# A helical minibinder against a Rhodanobacter pleckstrin homology domain

The surface covered by the binder was a largely nonpolar patch on a bacterial pleckstrin homology domain-containing protein from Rhodanobacter. On one side lay a short helix bearing proline, leucine and valine. On the other lay two strand segments joined by a proline-glycine loop, with a histidine from a separate loop nearby.

Target sequence: MARVELEADRVSMQLSPLDEVLSLHGSLHIPYRHILAAHADPVPEAWFRGFRVGTNIPGVKVAGSFYNGEGAMFYDFHDPARCLTLELDHEHYRRVVVEVAHDQDAAALATQITARLPPAAG

Starting binder, 67 residues: HLLSPEEIYRKKQELDNLRNQIYATMDQLEEMFESGKASKKEIMEKLAELFSLFDKFQAIYDILAAQ

Here is the predicted structure of the unmutated complex.
């Protein structure tokens, strides 16, 4: 699970120490200009194919890096209904999906992030 | 080797119990990390418990997936 902080120019996703262990990855920091979209749609089970490193026990805990024909994906969740999804450009990961802290709301964060994205290039 | 409907039901209950134990163990680990009061040995022992629960869950999950 990650605590999501909306900073002036970026989104910070502070992974819990346990999730750093289970995913073998540190916290994430993503500039708004690299975010194509943010949403809180439930995570489809099919998205976590192509597992490479971390923990992958479907229906229980997914934490790690996945690779498919679209690129690298980072997942960190046990409850797919509580996840924030960022679709990215100019980053190592094409998609990042994290379960937000218990006192946070993924849909509210997605709305707040969307409001801070630069206008689409026309 | 097909399982009876009763055996399938019992294994699904066992998965639910293991899932709850996994989540409780994960919560305990989160508290141990956040408090900073747990020793490295205590954290490693709790992690070993968590991975043992993952293994038990996976074994039953695989049996049910073969049905």
């Amino acid at each position: 699970m990650a605590r999501v902080e909306l900073e002036a120019d970026r989104v910070s996703m502070q992974l819990s120490p346990l999730d750093e262990v289970l995913s073998l990855h540190g916290s994430l920091h993503i500039p708004y200009r690299h975010i194509l979209a943010a949403h809180a749609d439930p995570v489809p089970e099919a998205w976590f194919r192509g597992f490479r490193v971390g923990t992958n026990i479907p229906g229980v805990k997914v934490a790690g890096s996945f690779y498919n024909g679209e690129g690298a994906m980072f997942y960190d969740f046990h409850d797919p209904a509580r996840c924030l999804t960022l679709e990215l450009d100019h980053e190592h990961y094409r998609r990042v999906v994290v379960e937000v802290a218990h006192d946070q709301d993924a849909a509210a964060l997605a709305t707040q992030i969307t409001a801070r994205l630069p206008p689409a290039a026309g | 080797h097909l399982l009876s409907p009763e055996e399938i039901y019992r294994k699904k209950q066992e998965l639910d119990n293991l899932r709850n134990q996994i989540y409780a163990t994960m919560d305990q680990l989160e508290e141990m990390f956040e408090s900073g009061k747990a020793s490295k040995k205590e954290i490693m022992e709790k992690l070993a418990e968590l991975f043992s629960l993952f293994d038990k869950f996976q074994a039953i999950y695989d049996i049910l997936a073969a049905q």

Two binder helices met this surface. On helix 1, Met26, Leu29, Glu30 and Phe33 gathered around Leu18 of the target helix, while Ile22 and Tyr23 lay against target Val60 in a strand. On helix 2, Phe51 met target Leu22, and Phe54 and Phe57 covered target Ile57 and its neighbours.

Each mutant carried a single replacement in the binder and was compared with the running best, which at first was the starting design. All structures and effects described here were computed from a structural model, so they are plausible predictions that no measurement has verified.

## The target helix and the neighbouring strand

Under the F33E mutant, interaction with the target was predicted to be strongly disfavoured. The binder's Phe33 had rested against target Pro17 and Leu18, and with glutamate there the binder could no longer be placed reliably. A carboxylate is costly to take out of water, and these nonpolar partners probably offered nothing in return.

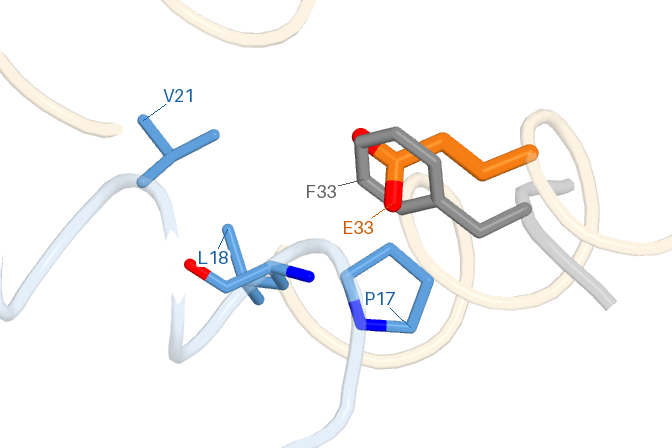
The F33E replacement beside target Pro17, Leu18 and Val21, with the old side chain in gray, the new one in orange and target residues in blue. Only one of the repeated predictions is pictured each time, with dashes for its possible hydrogen bonds; the text follows the consensus of the predictions, so the two can differ.

The expected effect of L50A on affinity was severely detrimental. Leu50, on binder helix 2, had only grazed target Leu18 and Leu22, yet the mutant had no dependable binding position. Such light contact did not explain so large a loss. The leucine may have supported the packing between the binder's own helices.

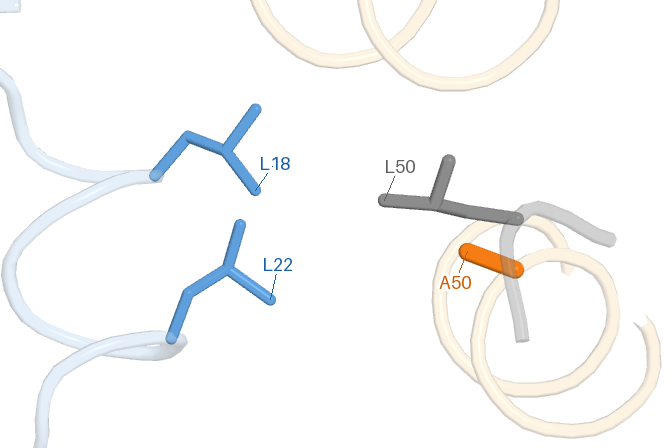
The L50A replacement with target Leu18 and Leu22.

Q58F in the binder, when compared with the running best, produced looser predicted binding. Gln58 had just reached target Asn56 and Ile57, whereas phenylalanine lay against both and against target Pro58. More contact therefore did not make a better design. Perhaps the rigid ring fitted awkwardly where the strand turned into the loop.

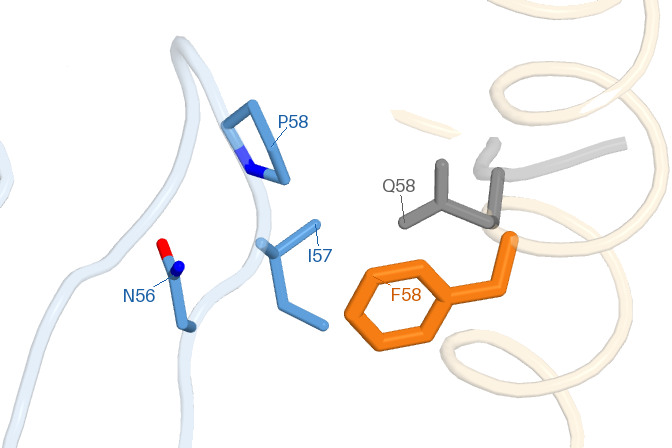
The Q58F replacement with target Asn56, Ile57 and Pro58.

In silico, the L47M mutant's affinity declined relative to the running best. The binder's Leu47 had brushed target Leu18, and methionine made fuller contact with it, which left the decline unexplained. One possibility is that branched leucine suited the local packing better than a longer side chain.

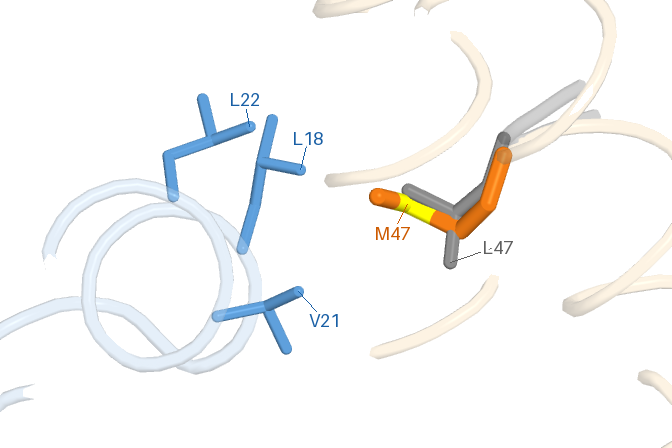
The L47M replacement with target Leu18, Val21 and Leu22.

Computed affinity following L29A turned out essentially unchanged. Leu29 on binder helix 1 had leaned on target Leu18, and alanine still touched it. A small nonpolar group apparently sufficed, perhaps because other binder residues also surrounded that leucine. The starting design remained the running best.

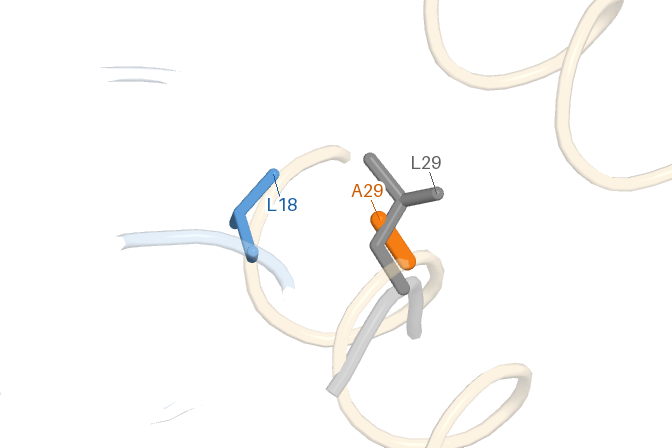
The L29A replacement with target Leu18.

## The target loops and the edge of the interface

Owing to Y23L, the modelled complex strengthened greatly. The binder's Tyr23 had spanned target Val60 and His78. Leucine kept only the contact with His78, while Arg19, one turn away on the binder helix, now settled against Val60. Removing the bulky ring may have let this stretch of helix sit more comfortably, so part of the benefit could have come through a neighbour. Y23L was carried forward.

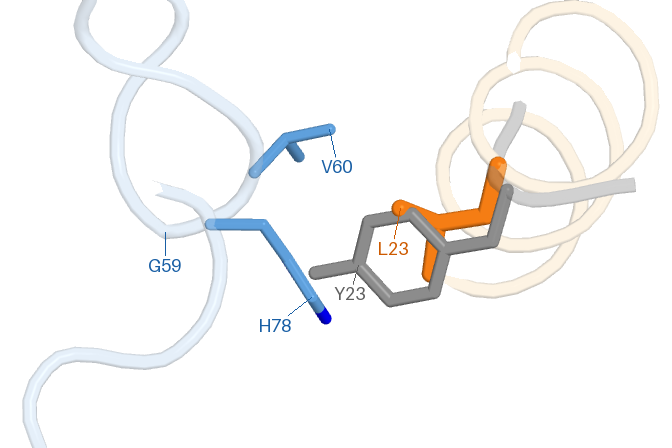
The Y23L replacement with target Gly59, Val60 and His78.

Under the Q58M mutant, interaction with the target was predicted to be favoured. In the running best, Gln58 had skimmed target Asn56, Ile57 and Pro58, whereas methionine nestled against Ile57 and Pro58. Its flexible, nonpolar chain could plausibly follow this surface in a way that neither the polar amide nor the stiff phenylalanine ring could. The running best became Y23L/Q58M.

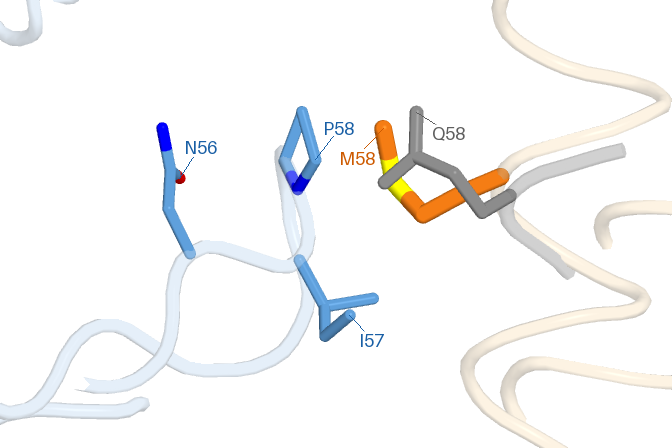
The Q58M replacement with target Asn56, Ile57 and Pro58.

For E14R, no appreciable effect on affinity was expected. Neither glutamate nor arginine at this position on binder helix 1 made lasting contact with the target. The charge reversal probably lay too far from the interface to matter, and it was not kept.

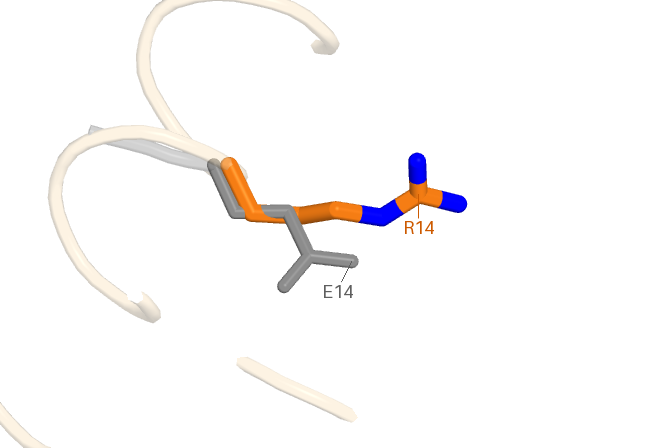
The E14R replacement, with no target residue near enough to be drawn.

Y61V, when compared with the running best, produced much looser binding in the model. Tyr61 on binder helix 2 had lain against target Pro58, while valine made no persistent contact with the target. Aromatic faces often stack well on proline rings, and the short valine presumably could not reach. Its weaker preference for helices may have added to the cost.

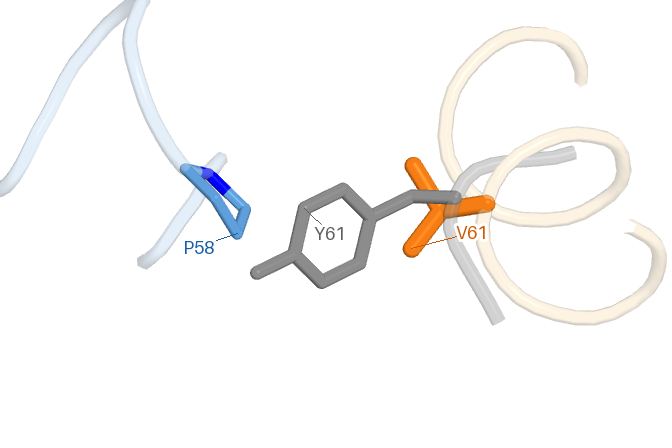
The Y61V replacement with target Pro58.

In silico, the R19P mutant's affinity was on par with the running best. The binder's Arg19 had formed a hydrogen bond to the backbone of target Gly59 and rested on Val60. Proline lost the hydrogen bond but kept the Val60 contact, and the binder's Leu23 now reached Val60 too. This added nonpolar contact may have offset the loss, or the hydrogen bond may have been worth little. Arg19 was retained.

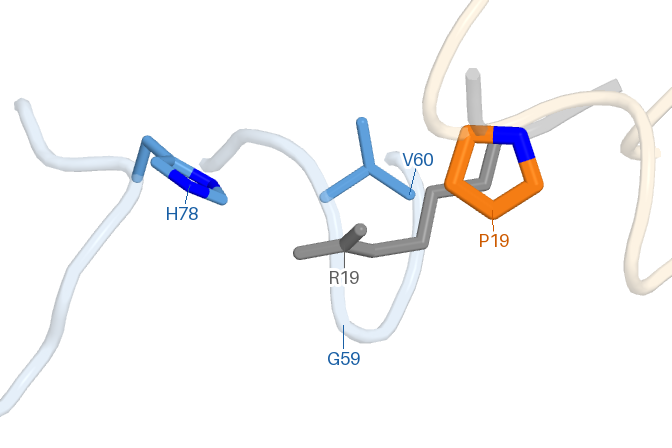
The R19P replacement with target Gly59, Val60 and His78.

## Across the patch, from helix to strands

Predicted affinity following E30P turned out far lower. The binder's Glu30 had formed a hydrogen bond with target Ser16 and lain against Leu18, although it also sat near the like charge of target Asp19. Proline removed that possible repulsion but held no stable contact with the target. Lacking a backbone amide hydrogen, it may also have distorted helix 1 where several binder residues converged on target Leu18.

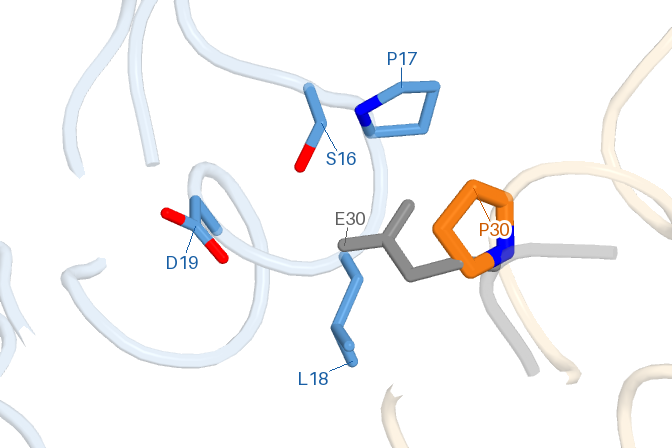
The E30P replacement with target Ser16, Pro17, Leu18 and Asp19.

With Y61W, the modelled complex stayed about as strong as before. Tryptophan covered target Pro58 as the binder's tyrosine had done. Taken with the valine mutant, this suggested that the position needed an aromatic face able to reach the proline, with no advantage in a larger one. Tyr61 stayed in the binder.

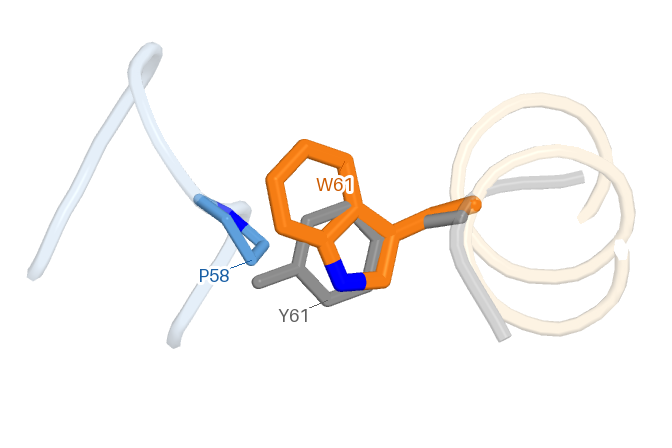
The Y61W replacement with target Pro58.

Under the F51V mutant, interaction with the target was predicted to be disfavoured. Phe51 on binder helix 2 had pressed against target Leu22, and valine no longer engaged the target consistently. Both side chains are hydrophobic, so the likely shortcoming was size, with valine too short to bridge the gap.

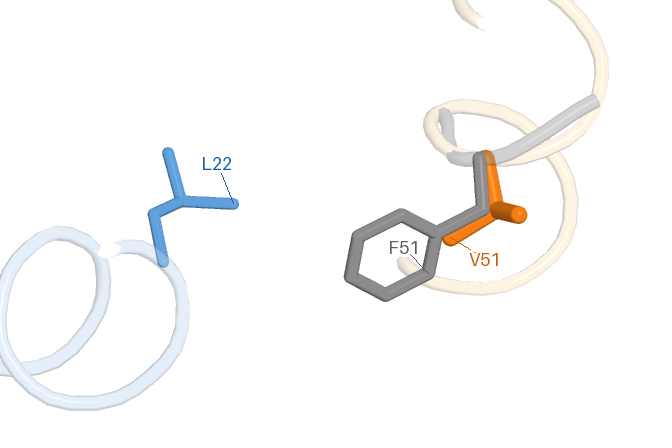
The F51V replacement with target Leu22.

The expected effect of I22W on affinity was highly detrimental. The binder's Ile22 had sat against target Val60, and the mutant gave no trustworthy arrangement of the complex from which to read new contacts. The large indole ring probably could not fit a space that had suited isoleucine.

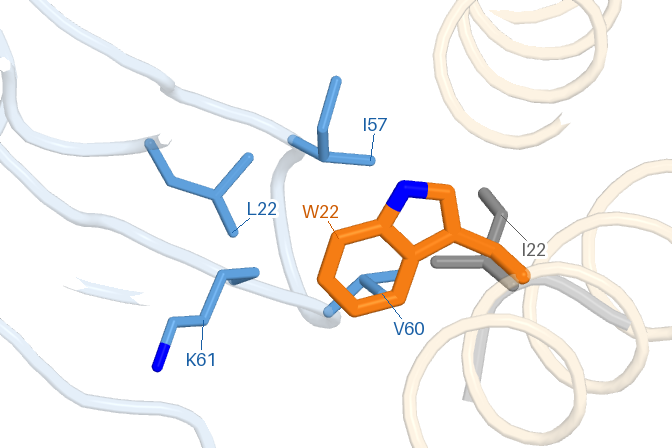
The I22W mutant laid onto the earlier design's pose, with target Leu22, Ile57, Val60 and Lys61.

## The surroundings of target His78 and Leu18

L23M in the binder, when compared with the running best, produced roughly equivalent predicted binding. Methionine touched target His78 just as leucine had. The position seemed to accept a medium-sized nonpolar side chain whether branched or not, and leucine was kept.

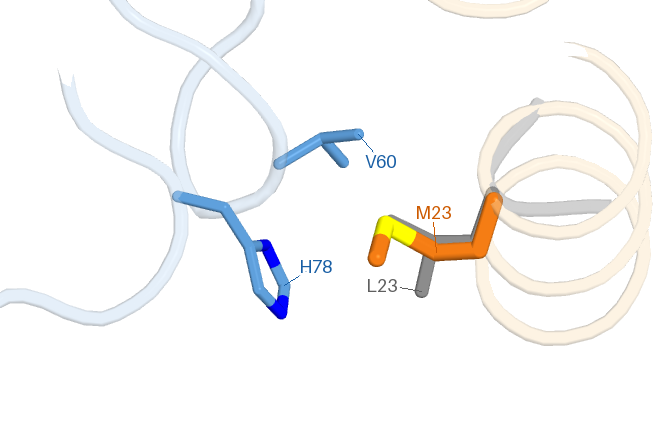
The L23M replacement with target Val60 and His78.

In silico, the L47Y mutant's affinity fell below that of the running best. The binder's Leu47 had made only glancing contact with target Leu18 and Val21, and tyrosine lay more fully against both. As with methionine here, closer contact came with a poorer outcome. Longer side chains may have crowded the target helix or disturbed the binder's own packing, although the contacts did not establish a cause.

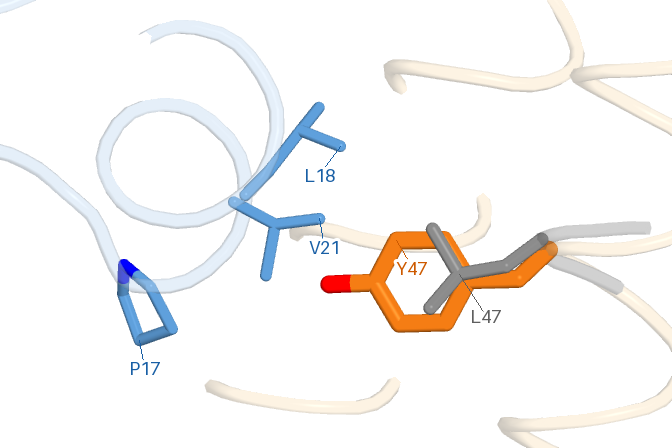
The L47Y replacement with target Pro17, Leu18 and Val21.

Computed affinity following F33M turned out about the same. Methionine preserved the contacts of the binder's Phe33 with target Pro17 and Leu18. Set beside the glutamate mutant, this implied that nonpolar coverage mattered here more than aromatic character. The replacement was not carried forward.

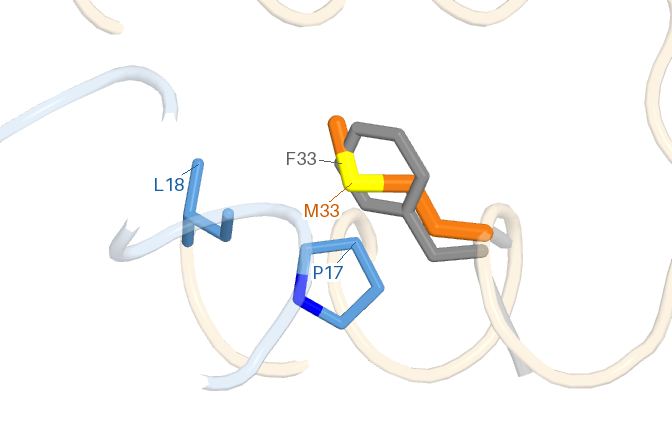
The F33M replacement with target Pro17 and Leu18.

Owing to L29H, the modelled complex weakened sharply. Histidine still met target Leu18, as leucine had, but the contacts around it shifted. The binder's Phe33 lost its hold on Leu18, its Leu50 came against that residue, and its Phe51 gained target Val21. Since alanine had been tolerated, the loss of leucine was an unlikely cause. More probably, the rigid, polar imidazole disrupted the nonpolar cluster.

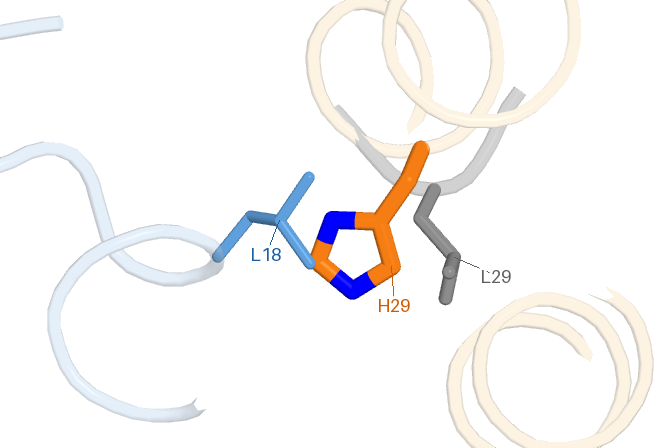
The L29H replacement with target Leu18.

Under the L23Y mutant, interaction with the target was predicted to be disfavoured. This replacement restored the binder's original tyrosine, now in the presence of Met58. Where leucine had touched target His78, tyrosine contacted both Val60 and His78 and formed a hydrogen bond with the histidine. The richer contacts did not explain the decline, but the result agreed with the earlier inference that the ring hindered the seating of helix 1. Leucine stayed.

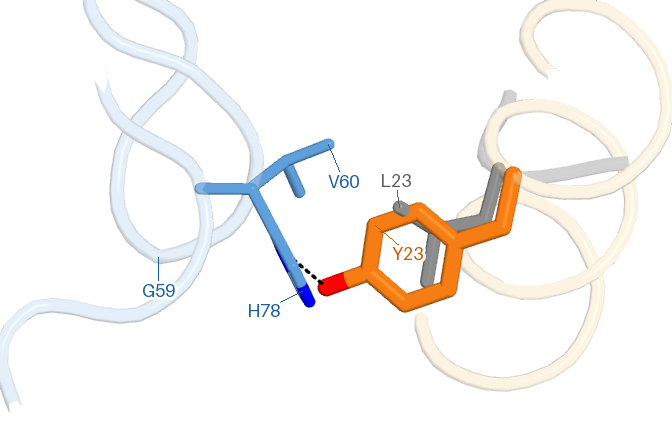
The L23Y replacement with target Gly59, Val60 and His78.

## The interface as a whole

The best design overall was Y23L/Q58M. It was predicted to bind far better than the starting design, and its interface was modelled with confidence.

Final binder: HLLSPEEIYRKKQELDNLRNQILATMDQLEEMFESGKASKKEIMEKLAELFSLFDKFMAIYDILAAQ

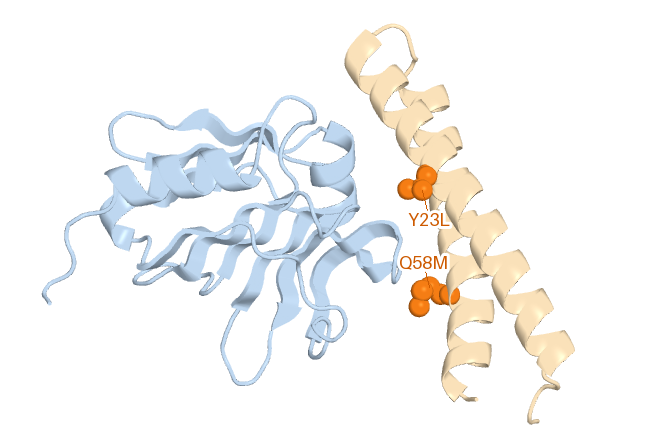
The whole final complex, with the target in pale blue, the binder in pale orange and the side chains introduced by Y23L/Q58M as orange spheres.

At the target helix, the predictions favoured a nonpolar enclosure around Leu18 and its neighbours. Binder position 33 did well with phenylalanine or methionine, and position 29 with leucine or alanine. The binder's Phe51 supplied the reach to target Leu22, and its Glu30 a hydrogen bond to target Ser16, though glutamate was compared only with proline. Leucine was preferred at binder positions 47 and 50 despite its light contact with the target. The binder's Met26, Phe54 and Phe57 also lined the interface, but they were never replaced, so their preferences remained untested.

At the target's strands and loops, the predictions favoured side chains matched to the available space. These were isoleucine at binder position 22 against target Val60, leucine or methionine at 23 against His78, flexible methionine at 58 against Ile57 and Pro58, and tyrosine or tryptophan at 61 over Pro58. Binder positions 14 and 19 each tolerated the replacement tried.

The predictions argued against a charged or polar group beside target Leu18 in the form of Glu33 or His29, against proline at binder position 30, and against small side chains at 50, 51 and 61. They also disfavoured the aromatic rings tried at binder positions 22, 23, 47 and 58, and methionine at 47. On this target, they favoured nonpolar side chains of fitting size and shape over those that merely made more contact.